Recognition of a Bacteroidota DUF364 protein by a nanobody

The starting design is a 114-residue nanobody set against a DUF364 domain-containing protein from Bacteroidota. All structures and outcomes here come from computation, and none has been measured in an experiment.

Target sequence: MVAHKTYEILKKTLQQKLNDLYIEDVVVGMHMTAVKLNDQSYGVASTIDASEIFCPKKDRDYGEFTPTKIKGKKVTELFETTKQSNIISTLKIAVLNAISSNIIANSNYIVHNNTDPYDLLDLSQPKTVTIVGAFQSYIKKFAKTHHKLFVLELNENALNEDQKEYFVPASDFQKVLPSSDIVIITGLTIVNNTIEGLLSSVQKNTKVIVTGPSSSMIPDVLFENNVNYIGAVRVTDGKKFFEVVGQGGHGYHLFYYCAEKICIVNEKQ

Starting nanobody: DVQLQESGGGLVQAGGSLRLSCAASGSSLIFIGQGWWRQAPGKEREFVARIFSTGGITLADSVKGRFTISIDSAENTLALQMNRLKPEDTAVYYCFALALVSYWGQGTQVTVSS

Residues are numbered sequentially along each chain, without an antibody numbering scheme. The binder rests on a largely helical surface. In its CDR1 loop, Ile32 lies against target Ile9, Thr13, Ile103 and Ile218. In CDR2, Arg50 hydrogen-bonds to target Asn108, and Phe52 meets target Asp220. CDR3 reaches target Leu14 and Lys17 and follows the stretch from Ile103 to Tyr109. Framework residues Phe47 and Trp104 touch target Glu267 and Asn108, respectively. Each design below mutates the parent, meaning the best binder so far.

(1) Mutating leucine 100 to phenylalanine, in CDR3, renders the binder less sticky in the prediction. Leu100 lies against target Leu14 and Lys17, and the ring keeps both contacts while also reaching target Asn102. The added contact does not explain the decline, though a rigid ring may fit here less comfortably than leucine.

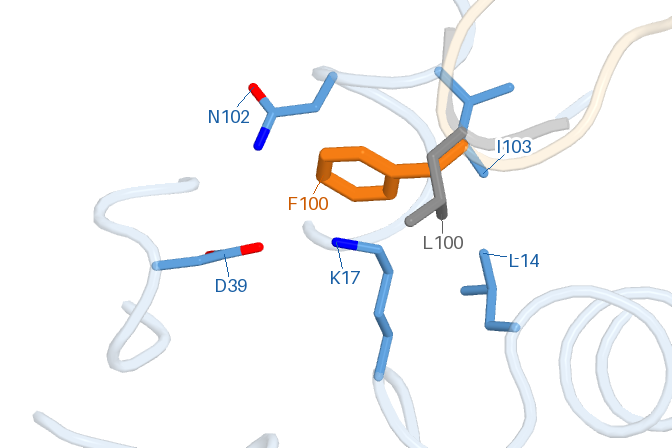
Leucine 100 to phenylalanine, with the old side chain in gray, the new in orange, and target residues including Leu14, Lys17 and Asn102 in blue. Throughout, dashed lines are the polar contacts of just the one model drawn; the discussion ignores those that don't recur across predictions.

(2) In terms of predicted binding, isoleucine 32 to valine, in CDR1, is a long step backward from the parent. Ile32 sits in the mostly hydrophobic cluster of target Ile9, Thr13, Ile103 and Ile218. With valine, one carbon shorter, the binder cannot be placed reliably, which suggests that the cluster needs the full reach of isoleucine.

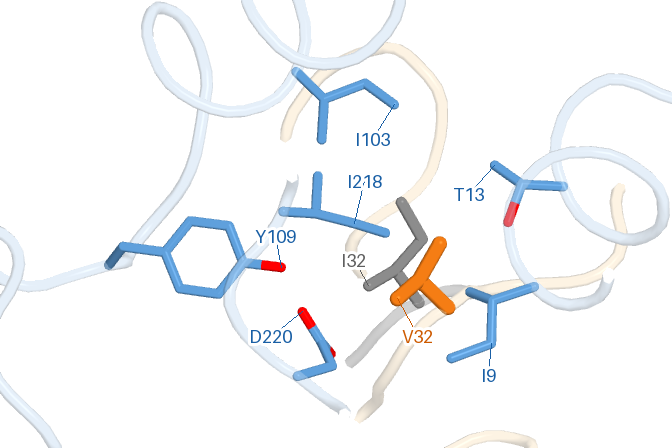
Isoleucine 32 to valine, near target Ile9, Thr13, Ile103 and Ile218.

(3) Following mutation of leucine 100 to glutamate, computed affinity increases greatly. Glutamate retains leucine's contacts with target Leu14 and Lys17 and adds a salt bridge to the lysine. Elsewhere, the backbone of binder Gly56 gains a hydrogen bond to target Glu224. Set beside the phenylalanine variant, this suggests that complementary charge matters more here than hydrophobic bulk. The design becomes the parent.

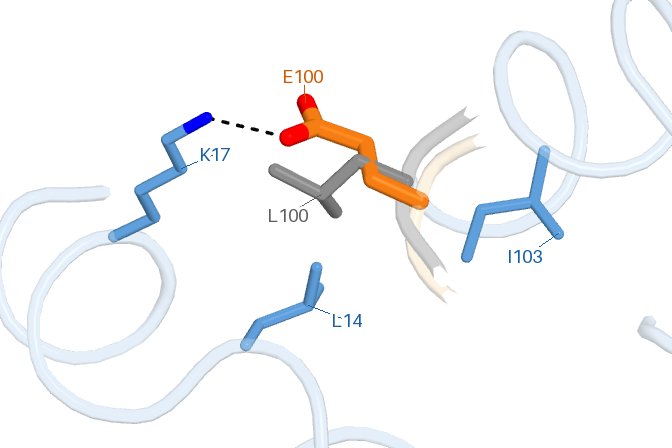
Leucine 100 to glutamate, near target Leu14, Lys17 and Ile103.

(4) The predicted outcome of serine 102 to tyrosine, in CDR3, is a large loss of binding. Ser102 pairs its backbone with that of target Asn106, makes a further hydrogen bond to the same backbone, and touches target Ser107 and Asn108. The variant has no dependable binding mode. A large ring plausibly crowds a place where the two main chains run close together.

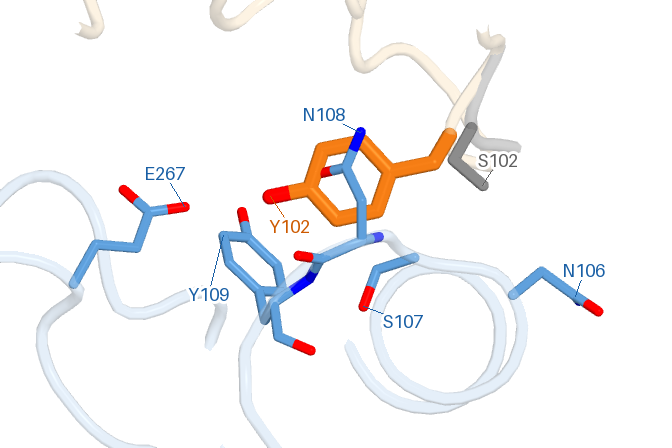
Serine 102 to tyrosine, overlaid on the parent's pose beside target Asn106, Ser107 and Asn108.

(5) The threonine 54 to arginine variant, altered in CDR2, is expected to bind much worse. Thr54 hydrogen-bonds to target Glu224. Arginine could in principle pair with that acid, yet no convincing complex emerges. Its length may be excessive for a gap that a short side chain already spans.

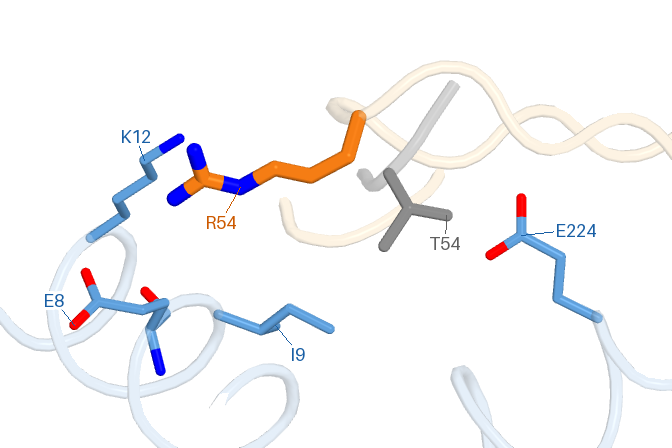
Threonine 54 to arginine, overlaid on the parent's pose near target Glu8, Ile9, Lys12 and Glu224.

(6) Changing phenylalanine 96 to methionine, in CDR3, leaves the modelled binder far less sticky. Phe96 rests against target Asn108, whereas with methionine the binder's position becomes uncertain. A flat ring may support the asparagine, or the base of the binder's own loop, in a way that a flexible chain cannot.

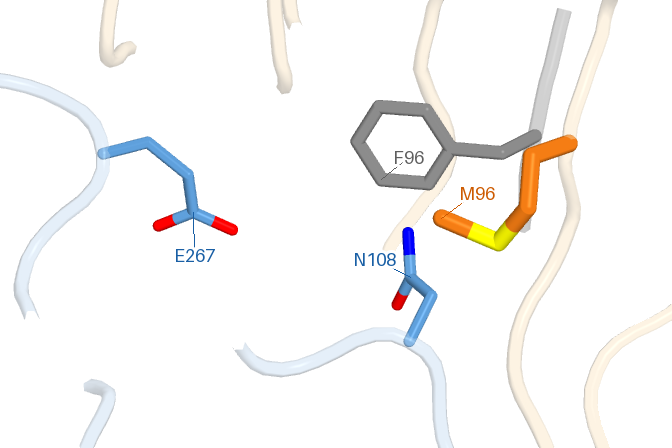
Phenylalanine 96 to methionine, near target Asn108 and Glu267.

(7) For predicted binding, arginine 50 to tyrosine, in CDR2, is a major setback. In the parent, Arg50 hydrogen-bonds to target Asn108 and lies against target Glu267, forming a salt bridge with it. The tyrosine variant finds no well-defined pose. Tyrosine can donate a hydrogen bond but has no positive charge, so the missing ion pair is a likely cause.

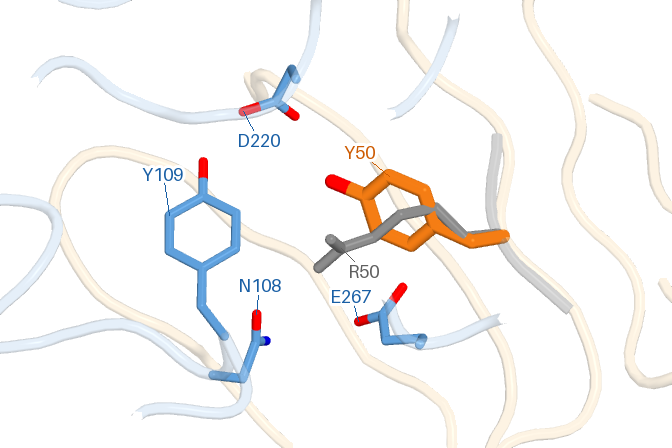
Arginine 50 to tyrosine, overlaid on the parent's pose near target Asn108, Asp220 and Glu267.

(8) With threonine 58 mutated to glutamate, in CDR2, expected affinity decreases. Thr58 touches target Lys268. Glutamate keeps that contact and adds a hydrogen bond to target Asn266, but forms no salt bridge with the lysine. The contacts leave the decline unexplained, and a nearby lysine evidently does not guarantee that an acid will help.

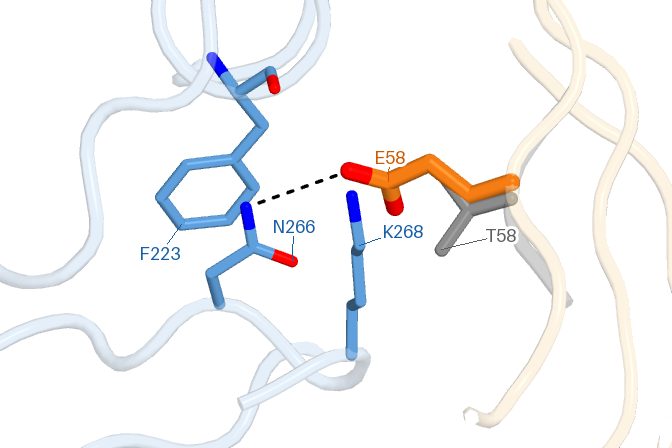
Threonine 58 to glutamate, near target Phe223, Asn266 and Lys268.

(9) Three mutations come together: phenylalanine 31 to tyrosine in CDR1, glycine 55 to tyrosine in CDR2, and leucine 98 to valine in CDR3. The computed result is a severe loss of binding, with no trustworthy pose. In the parent, Phe31 only grazes target Thr13, Gly55 has no consistent partner, and Leu98 nestles against target Ile103, Ser107 and Tyr109. Shortening the leucine could loosen that packing, and replacing glycine could strain CDR2, but the effects cannot be separated.

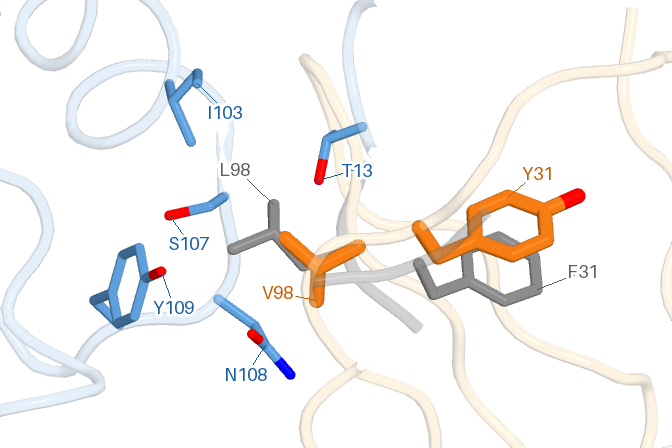
Leucine 98 to valine and phenylalanine 31 to tyrosine, with target Thr13, Ile103, Ser107 and Tyr109.

(10) The threonine 54 to serine variant is predicted to bind better. Serine preserves the hydrogen bond to target Glu224. Neighboring binder Ser53 now touches target Ile9, while binder Gly56 gives up its backbone bond to Glu224. Removing a methyl group may let the loop settle differently, and the arginine result also fits a preference for a small residue. This design is the new parent.

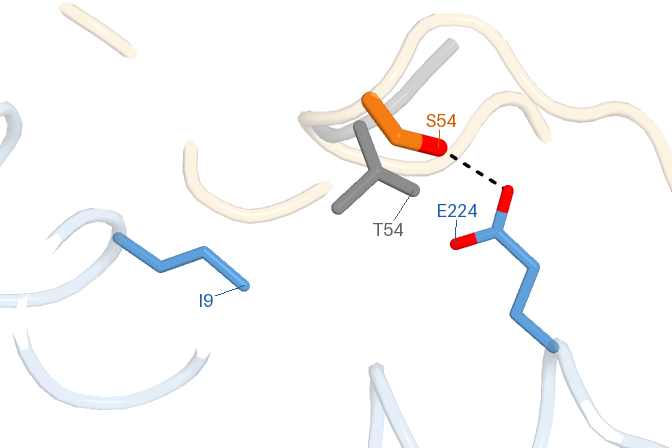
Threonine 54 to serine, near target Ile9 and Glu224.

(11) Mutating serine 102 to glycine makes the binder much less sticky in the model, and its placement is no longer credible. Glycine could still pair with the backbone of target Asn106, but has no side chain to offer target Ser107 and Asn108, and it makes a loop more flexible. Taken with tyrosine, this points to a need for a modestly sized side chain.

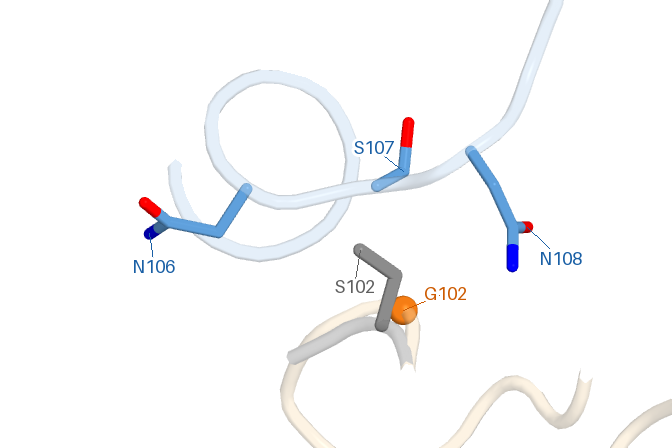
Serine 102 to glycine, overlaid on the parent's pose beside target Asn106, Ser107 and Asn108.

(12) In predicted binding, alanine 99 to histidine, in CDR3, is neither a gain nor a loss. Ala99 only brushes target Thr13 and Ile103, while histidine leans on Thr13 and hydrogen-bonds to its backbone. Binder Ser102 trades one bond to target Asn106 for bonds to Asn108, and binder Ile30 and Ala97 lose backbone bonds to target Thr13 and Asn108, respectively. These changes appear to cancel, and the parent is kept.

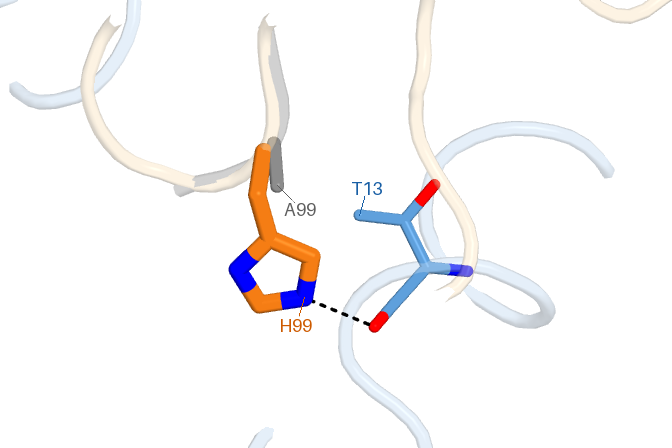
Alanine 99 to histidine, beside target Thr13.

(13) After mutation of phenylalanine 52 to tyrosine, in CDR2, modelled affinity is essentially maintained. The ring still lies on target Asp220 and Glu224 but leaves Phe223, and its hydroxyl gains no hydrogen bond. Binder Arg50 adds contacts with target Asn108 and Glu267, binder Lys64 moves away from the like charge of target Lys204, and binder Ala97 loses its bond to Asn108. Either ring seems acceptable, and the parent stands.

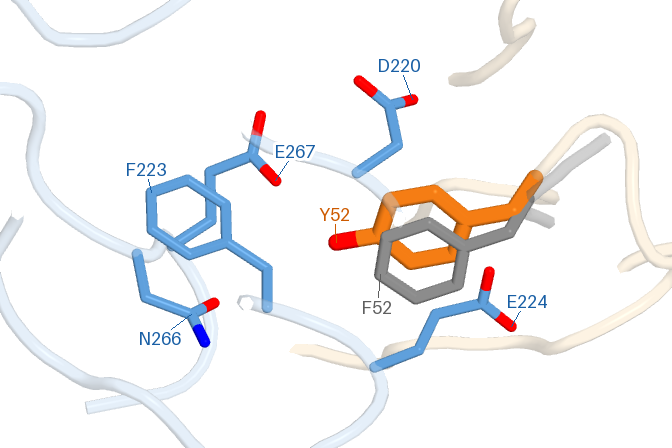
Phenylalanine 52 to tyrosine, near target Asp220, Phe223 and Glu224.

(14) This design combines phenylalanine 52 to tyrosine, serine 53 to leucine and serine 102 to valine. The predicted outcome is a gain in binding. Tyr52 sits as it does when introduced alone, and Leu53 extends serine's contact with target Ile9 to Lys12. Val102 loses the additional hydrogen bond to target Asn106 but keeps the backbone pairing and the contacts with Ser107 and Asn108, so a hydroxyl seems dispensable there. Binder Ile30 disengages from target Lys12 and Thr13, Arg50 adds packing against target Glu267, and Lys64 again withdraws from target Lys204. Since tyrosine alone is neutral, the benefit probably involves leucine, valine or the combination. All three mutations are carried forward.

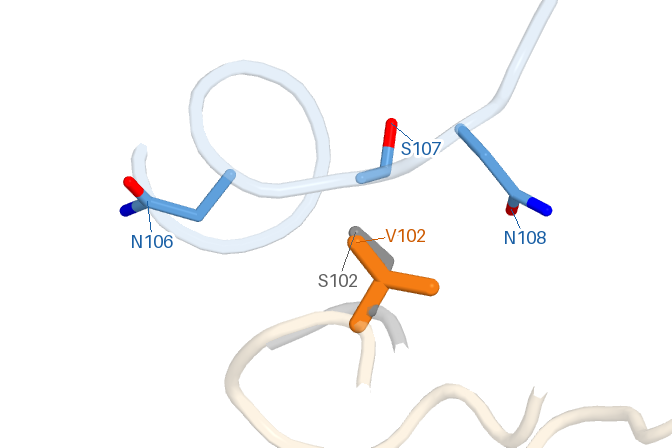
Serine 102 to valine, beside target Asn106, Ser107 and Asn108.

(15) The variant with arginine 50 to proline, leucine 53 to phenylalanine and leucine 98 to aspartate is expected to bind far worse. No reliable arrangement of the two chains is found. Proline removes the salt bridge to target Glu267, phenylalanine enlarges the residue against target Ile9 and Lys12, and aspartate brings a charge to the site beside target Ile103 and Tyr109. Any of these could be responsible.

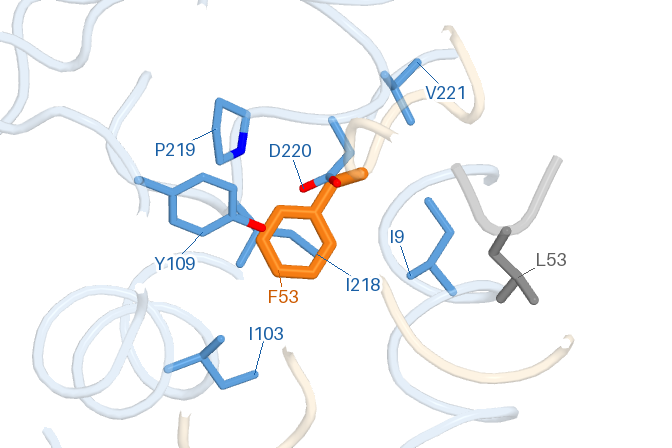
Leucine 53 to phenylalanine, overlaid on the parent's pose near target Ile9, Ile103, Ile218 and Asp220.

Design 14 is the best overall, with a confidently modelled interface and much better predicted binding than the start. It carries Tyr52, Leu53, Ser54, Glu100 and Val102.

Final nanobody: DVQLQESGGGLVQAGGSLRLSCAASGSSLIFIGQGWWRQAPGKEREFVARIYLSGGITLADSVKGRFTISIDSAENTLALQMNRLKPEDTAVYYCFALAEVVYWGQGTQVTVSS

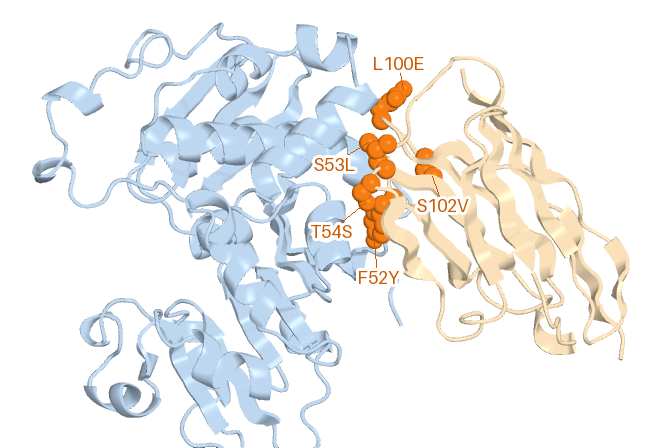
The final complex, with the target in pale blue, the binder in pale orange, and side chains that differ from the start as orange spheres.

Against this target, the predictions favor hydrophobic packing flanked by matched charges. Binder Ile32 fills the cluster around target Ile9, Ile103 and Ile218, Leu98 meets target Ile103 and Tyr109, and Phe96 covers target Asn108. An acid at binder position 100 pairs with target Lys17, giving the largest predicted gain, and arginine at 50 pairs with target Glu267. Position 54 is best served by a small hydroxyl-bearing residue facing target Glu224, and 102 by a compact one, serine or valine, that preserves backbone pairing with target Asn106. Phenylalanine and tyrosine both suit 52, and leucine at 53 belongs to the best combination.

The predictions disfavor shortening Ile32, replacing the ring at 96 with methionine, removing the charge at 50, and introducing arginine at 54, glutamate at 58, phenylalanine at 100, or tyrosine or glycine at 102. Leu98 is prudently retained, although its replacements appear only alongside other mutations.